The target was the antibiotic biosynthesis monooxygenase from Mucilaginibacter.

Its sequence: MSISVVASLECRRDAGNVLSAELRKLVIASQKEDGCINCQVYQSQDQPSHFFIEEEWADDAMLKKHRQTRHYKYFTHILPALLNHPADVKVHKRLN

The starting nanobody: EVQLVESGGGLVQAGGSLRLSCVASGITFDDYFIAWYRQPPGNERDWVATINDEGRLAADSVKGRFTVSRDNAKNTLYLQMNSLEPEDTATYYCWDEYNKIWGQGTLVTVSS

Every structure and binding outcome here was computed, not measured.

In round one, E54D (numbered sequentially along the chain) left the binder about as potent, by prediction, as the starting design, our initial reference. Neither version settled into a reliable pose, so no contacts showed what shortening this acidic CDR2 side chain did.

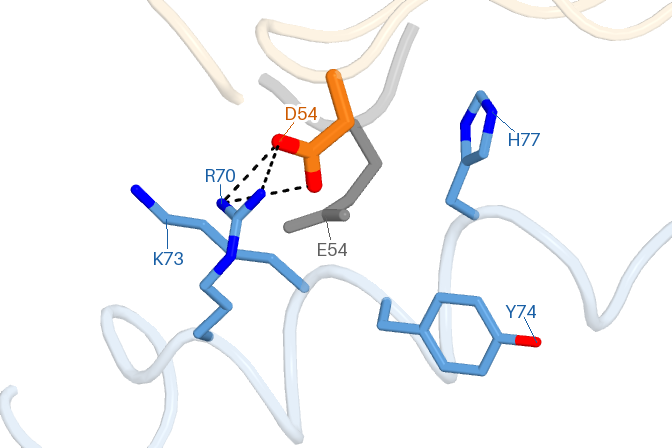
E54D near target R70, K73, Y74 and H77, with the old side chain gray, the new one orange and target residues blue. In every panel, a dashed line is a polar contact in that particular model; the text goes by what most predictions agree on, which may be fewer bonds.

The L57T variant, also in CDR2, probably bound about as strongly as the reference, the model suggested. Threonine rested against target H77, whereas the leucine could not be placed with confidence. That contact brought no clear advantage, and L57 stayed.

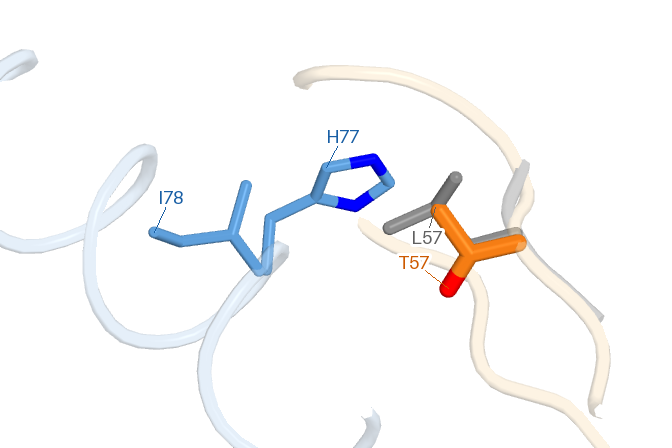
L57T beside target H77 and I78.

The bottom line on D31E, in CDR1: predicted binding was essentially unaffected. The aspartate had no dependable placement, and the longer glutamate found no lasting partner on the target.

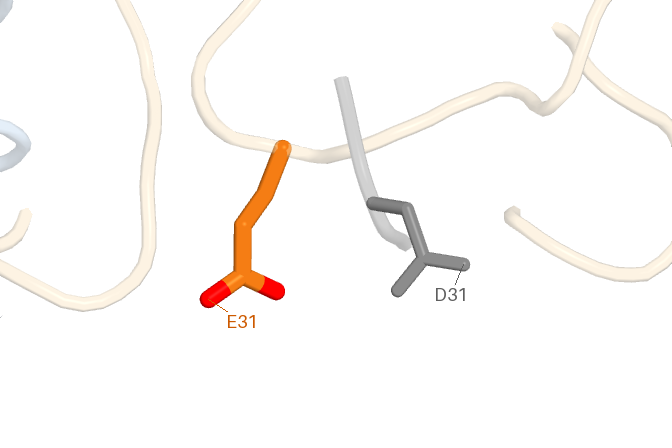
D31E, with the old binder laid onto the new pose and no target residue close enough to draw.

Adding R56I to CDR2 was expected to make binding little different. The pose remained uncertain whether this side chain was positively charged or hydrophobic, and the reference stood.

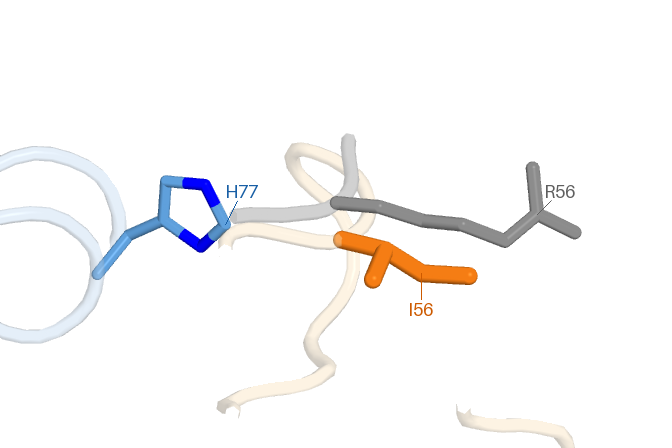
R56I alongside target H77.

When the binder carried Y98K, its predicted affinity fell. An aromatic ring in CDR3 had given way to a flexible, charged chain, but with neither design docked reliably, contacts could not explain the loss. The tyrosine was retained.

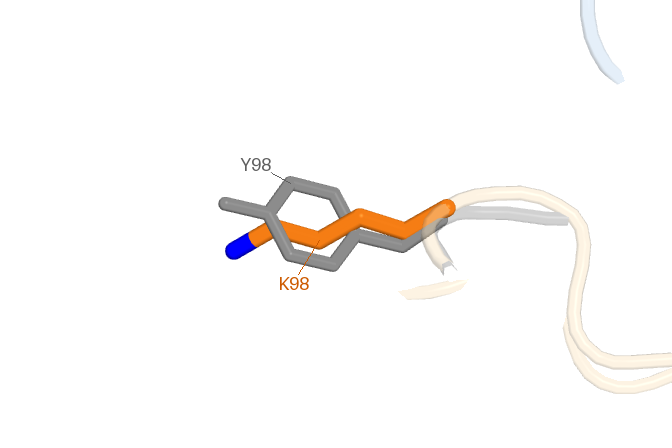
Y98K, with the old binder overlaid on the new pose and no target residue in drawing range.

In round six, D31Y rendered the binder roughly as potent as the reference in the model. Where the aspartate's placement had been unclear, tyrosine merely grazed target Q68, apparently too lightly to matter. D31 remained.

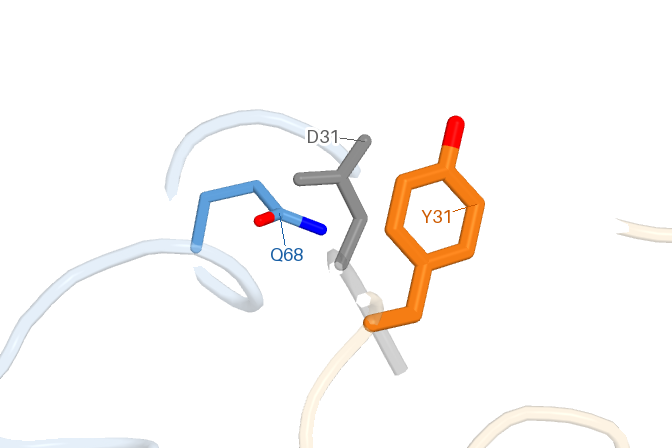
D31Y near target Q68.

The E54V variant probably bound more strongly, according to the prediction, and became the reference. In place of an unsettled pose, valine now nestled against target K73, Y74 and H77. Neither acid had achieved that, suggesting that this helical patch suited a compact hydrophobic group, able to lie against the rings and the hydrocarbon stem of the lysine.

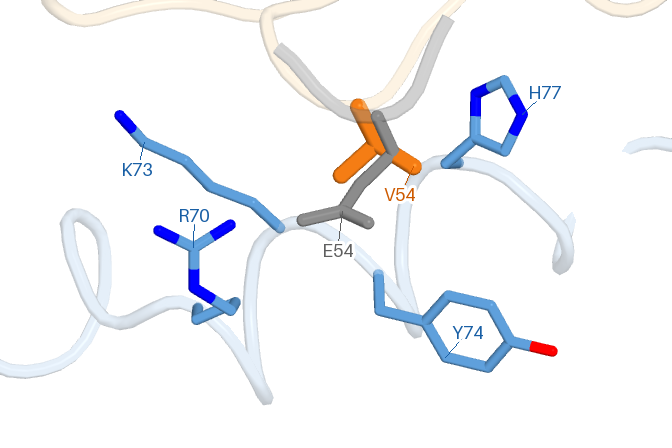
E54V with target R70, K73, Y74 and H77.

For F29S, in CDR1, the verdict was improved predicted binding, and the substitution was carried forward. Neither phenylalanine nor serine kept up any contact with the target, so the interface offered no explanation.

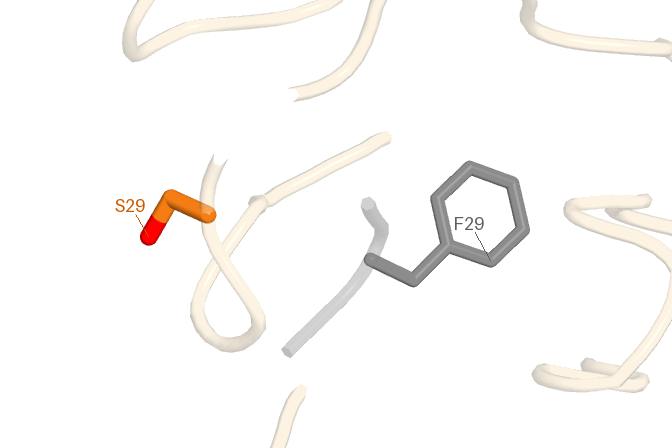
F29S, with the old binder superimposed on the new pose and no target residue near enough to show.

Adding F33N, also in CDR1, was expected to make binding tighter. Phenylalanine had simply leaned on target T76, while asparagine hydrogen-bonded to both its backbone and its side chain. A small amide plausibly satisfied polar groups that a ring could only cover. N33 joined the reference.

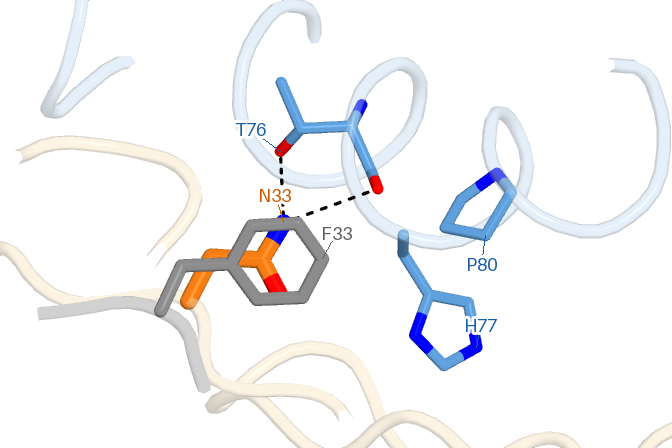
F33N beside target T76, H77 and P80.

With L57F in the binder, computed affinity dropped sharply. Leucine had sat against target I78, but with phenylalanine the model no longer found a trustworthy pose. The larger, rigid ring may have been too much for that space, and leucine was kept.

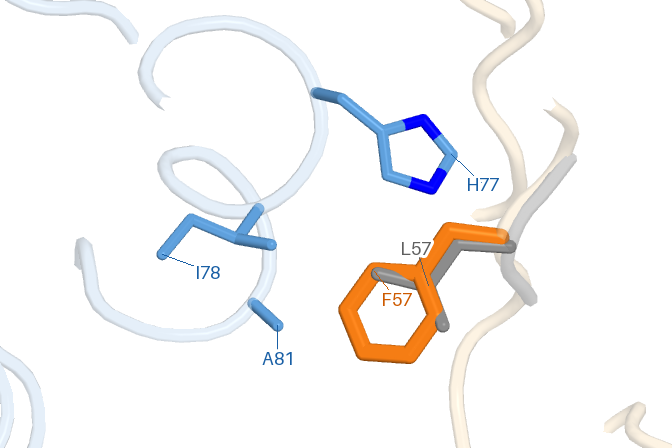
L57F near target H77, I78 and A81.

In round eleven, K100R in CDR3 made the binder more potent than the reference, as modelled. Lysine had lain against target V89. Arginine preserved that contact and added a hydrogen bond to the backbone of target A87. Since the charge was unchanged, the gain likely came from the reach and hydrogen-bonding geometry of the guanidinium group. R100 was adopted.

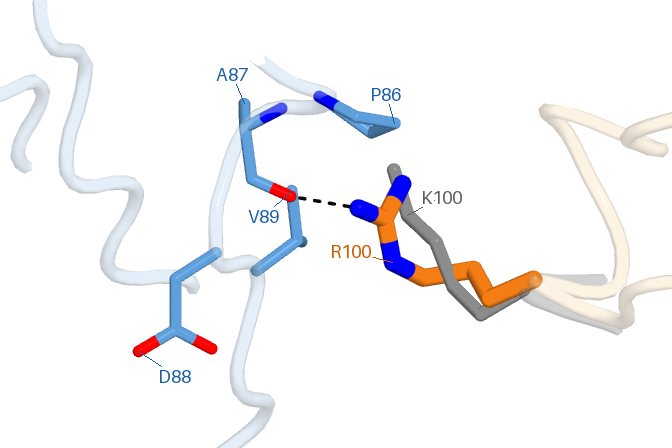
K100R with target P86, A87, D88 and V89.

The G55L variant, in CDR2, was predicted to bind much less strongly and was set aside. Glycine had only brushed target H77, whereas leucine pressed against target I78, and the interface rearranged. Binder N33 lost its hydrogen bond to the side chain of target T76 and leaned on target H77, while binder N52 moved its backbone partner from target K73 to H77. Target R12 lost its salt bridge with binder D46 and met binder W47 instead. Perhaps the loop needed glycine's small size or backbone freedom to sit in place.

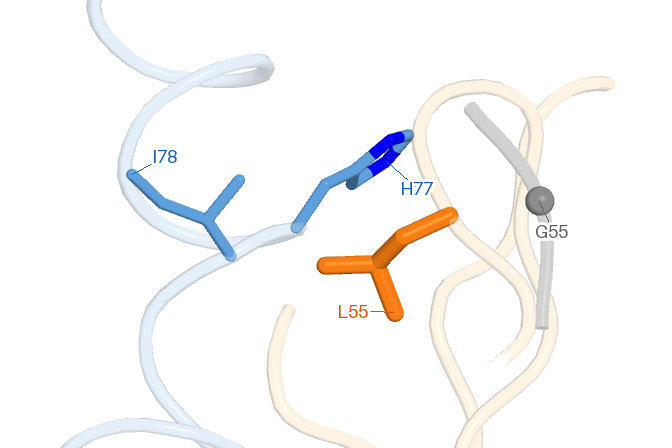
G55L near target H77 and I78, with the old binder laid onto the new pose.

The upshot of V54S was poorer predicted binding, so valine stayed. Serine still met target H77 but gave up valine's packing with target K73 and Y74. Together with the two acids, this pointed to a preference for nonpolar surface at binder position 54.

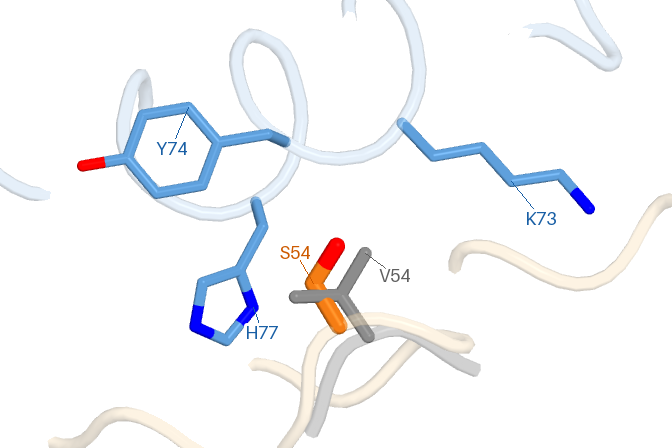
V54S beside target K73, Y74 and H77.

Introducing L57E was expected to weaken binding. In the current reference, leucine just skimmed target H77, I78 and A81. Glutamate lay against H77, which then lost its hydrogen bond with binder N52 and its packing with binder V54. The new contact seemed to come at its neighbors' expense, and the substitution was dropped.

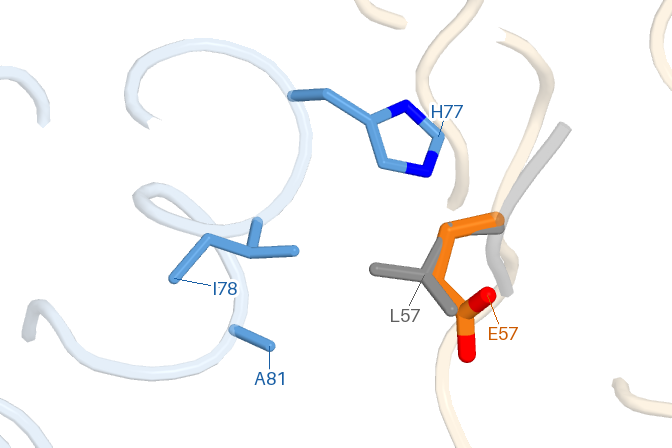
L57E alongside target H77, I78 and A81.

Once the binder carried R100Y, its predicted affinity fell steeply. Tyrosine still rested on target V89 and formed a hydrogen bond with target R67, but arginine's bond to the backbone of target A87 was gone, as was the positive charge. The new bond was apparently a poor replacement, and the reference held.

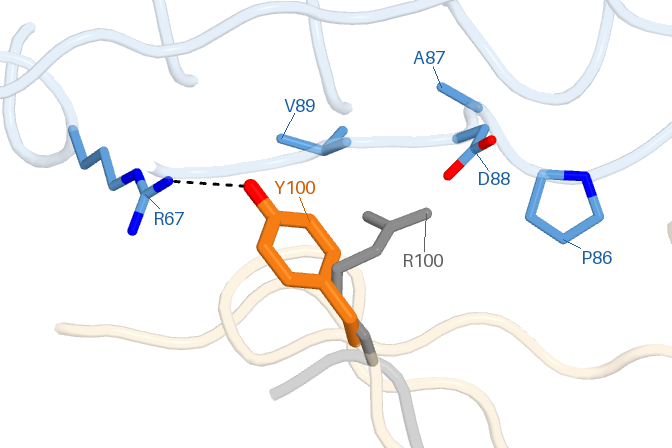
R100Y with target R67, P86, A87, D88 and V89.

In round sixteen, R100G left the binder far less potent in the model. Glycine lost the bond to target A87 and scarcely reached target V89. Although binder W95 now packed against A87, binder D46 lost its salt bridge with target R12, and binder N52 let go of target H77. Arginine, which was kept, may therefore have steadied the wider interface.

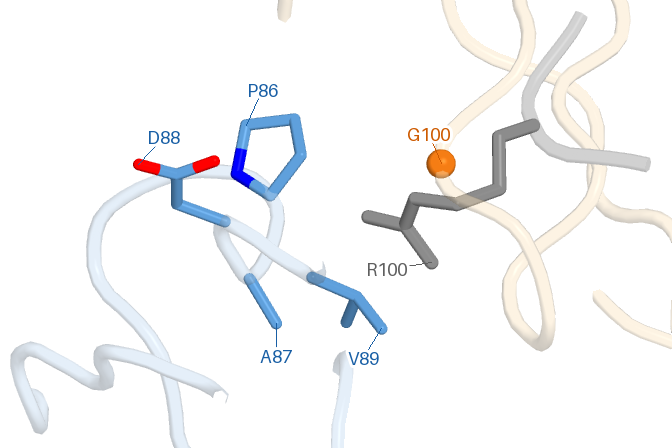
R100G near target P86, A87, D88 and V89.

The variant combining N52S and R56T in CDR2 probably bound more strongly, by computation, and became the reference. Serine kept asparagine's hydrogen bond to target H77, but not its packing there or its bond to the backbone of target K73. Threonine, like arginine before it, only glanced off H77. Binder N33 also lost its bond to the side chain of target T76, and binder V54 its contact with target Y74. These losses did not explain the gain, and neither substitution could be credited alone.

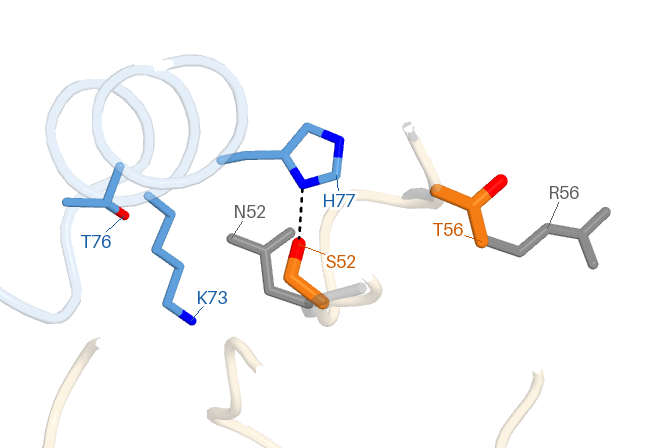
N52S and R56T with target K73, T76 and H77.

The bottom line on T56E: predicted binding was about the same, and threonine stayed. Both side chains made only faint contact with target H77, consistent with a peripheral position that tolerated a change of charge.

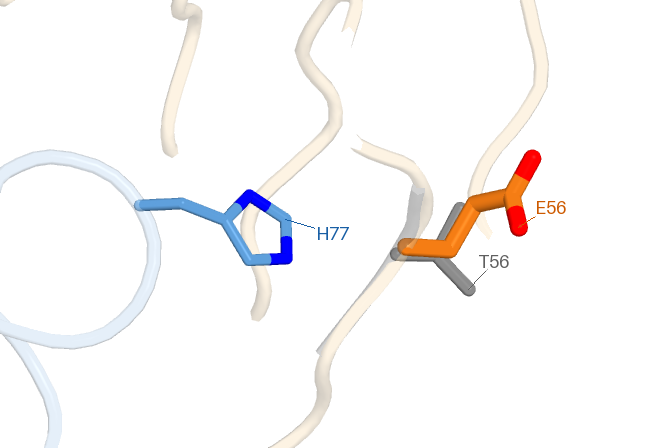
T56E beside target H77.

The best design overall carried F29S, F33N, N52S, E54V, R56T and K100R. It was predicted to bind far better than the start, with a confidently modelled interface.

Its sequence: EVQLVESGGGLVQAGGSLRLSCVASGITSDDYNIAWYRQPPGNERDWVATISDVGTLAADSVKGRFTVSRDNAKNTLYLQMNSLEPEDTATYYCWDEYNRIWGQGTLVTVSS

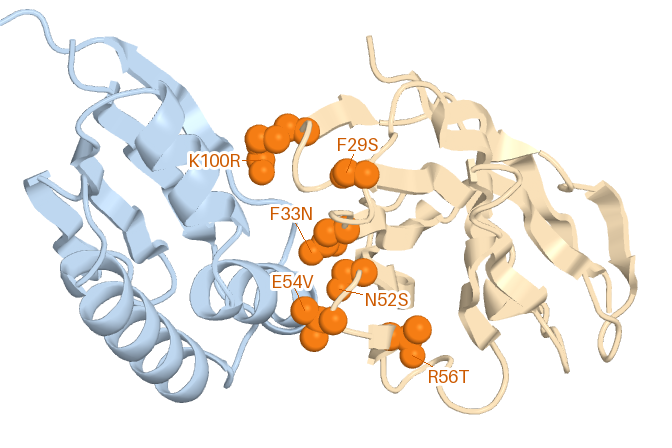
The whole final complex, with the target pale blue, the binder pale orange and side chains that differ from the start as orange spheres.

So what did this target want from a binder? Along the target helix bearing K73, T76 and H77, the predictions favored a compact hydrophobic side chain at binder position 54 and a small hydrogen-bonding amide at 33. Binder S52, which arrived together with T56, bonded to target H77. At target A87 and V89, they favored arginine at binder position 100, able both to pack and to reach the backbone. Serine at binder position 29 was favored too, for reasons unseen.

Unchanged residues completed the modelled interface, though most were never varied. Binder D31 and D53 formed salt bridges with target K73, as did binder D46 with target R12. Among the binder's aromatics, Y37, W95 and W102 gathered around target P86, W47 covered target P80 and A81, and Y98 met target Y72.

On the binder, the predictions argued against acids or serine at 54, leucine in place of G55, phenylalanine or glutamate at 57, lysine at 98, and tyrosine or glycine at 100. They favored keeping the CDR2 loop compact against the target helix, where a new contact could cost more than it gained if it disturbed those around it.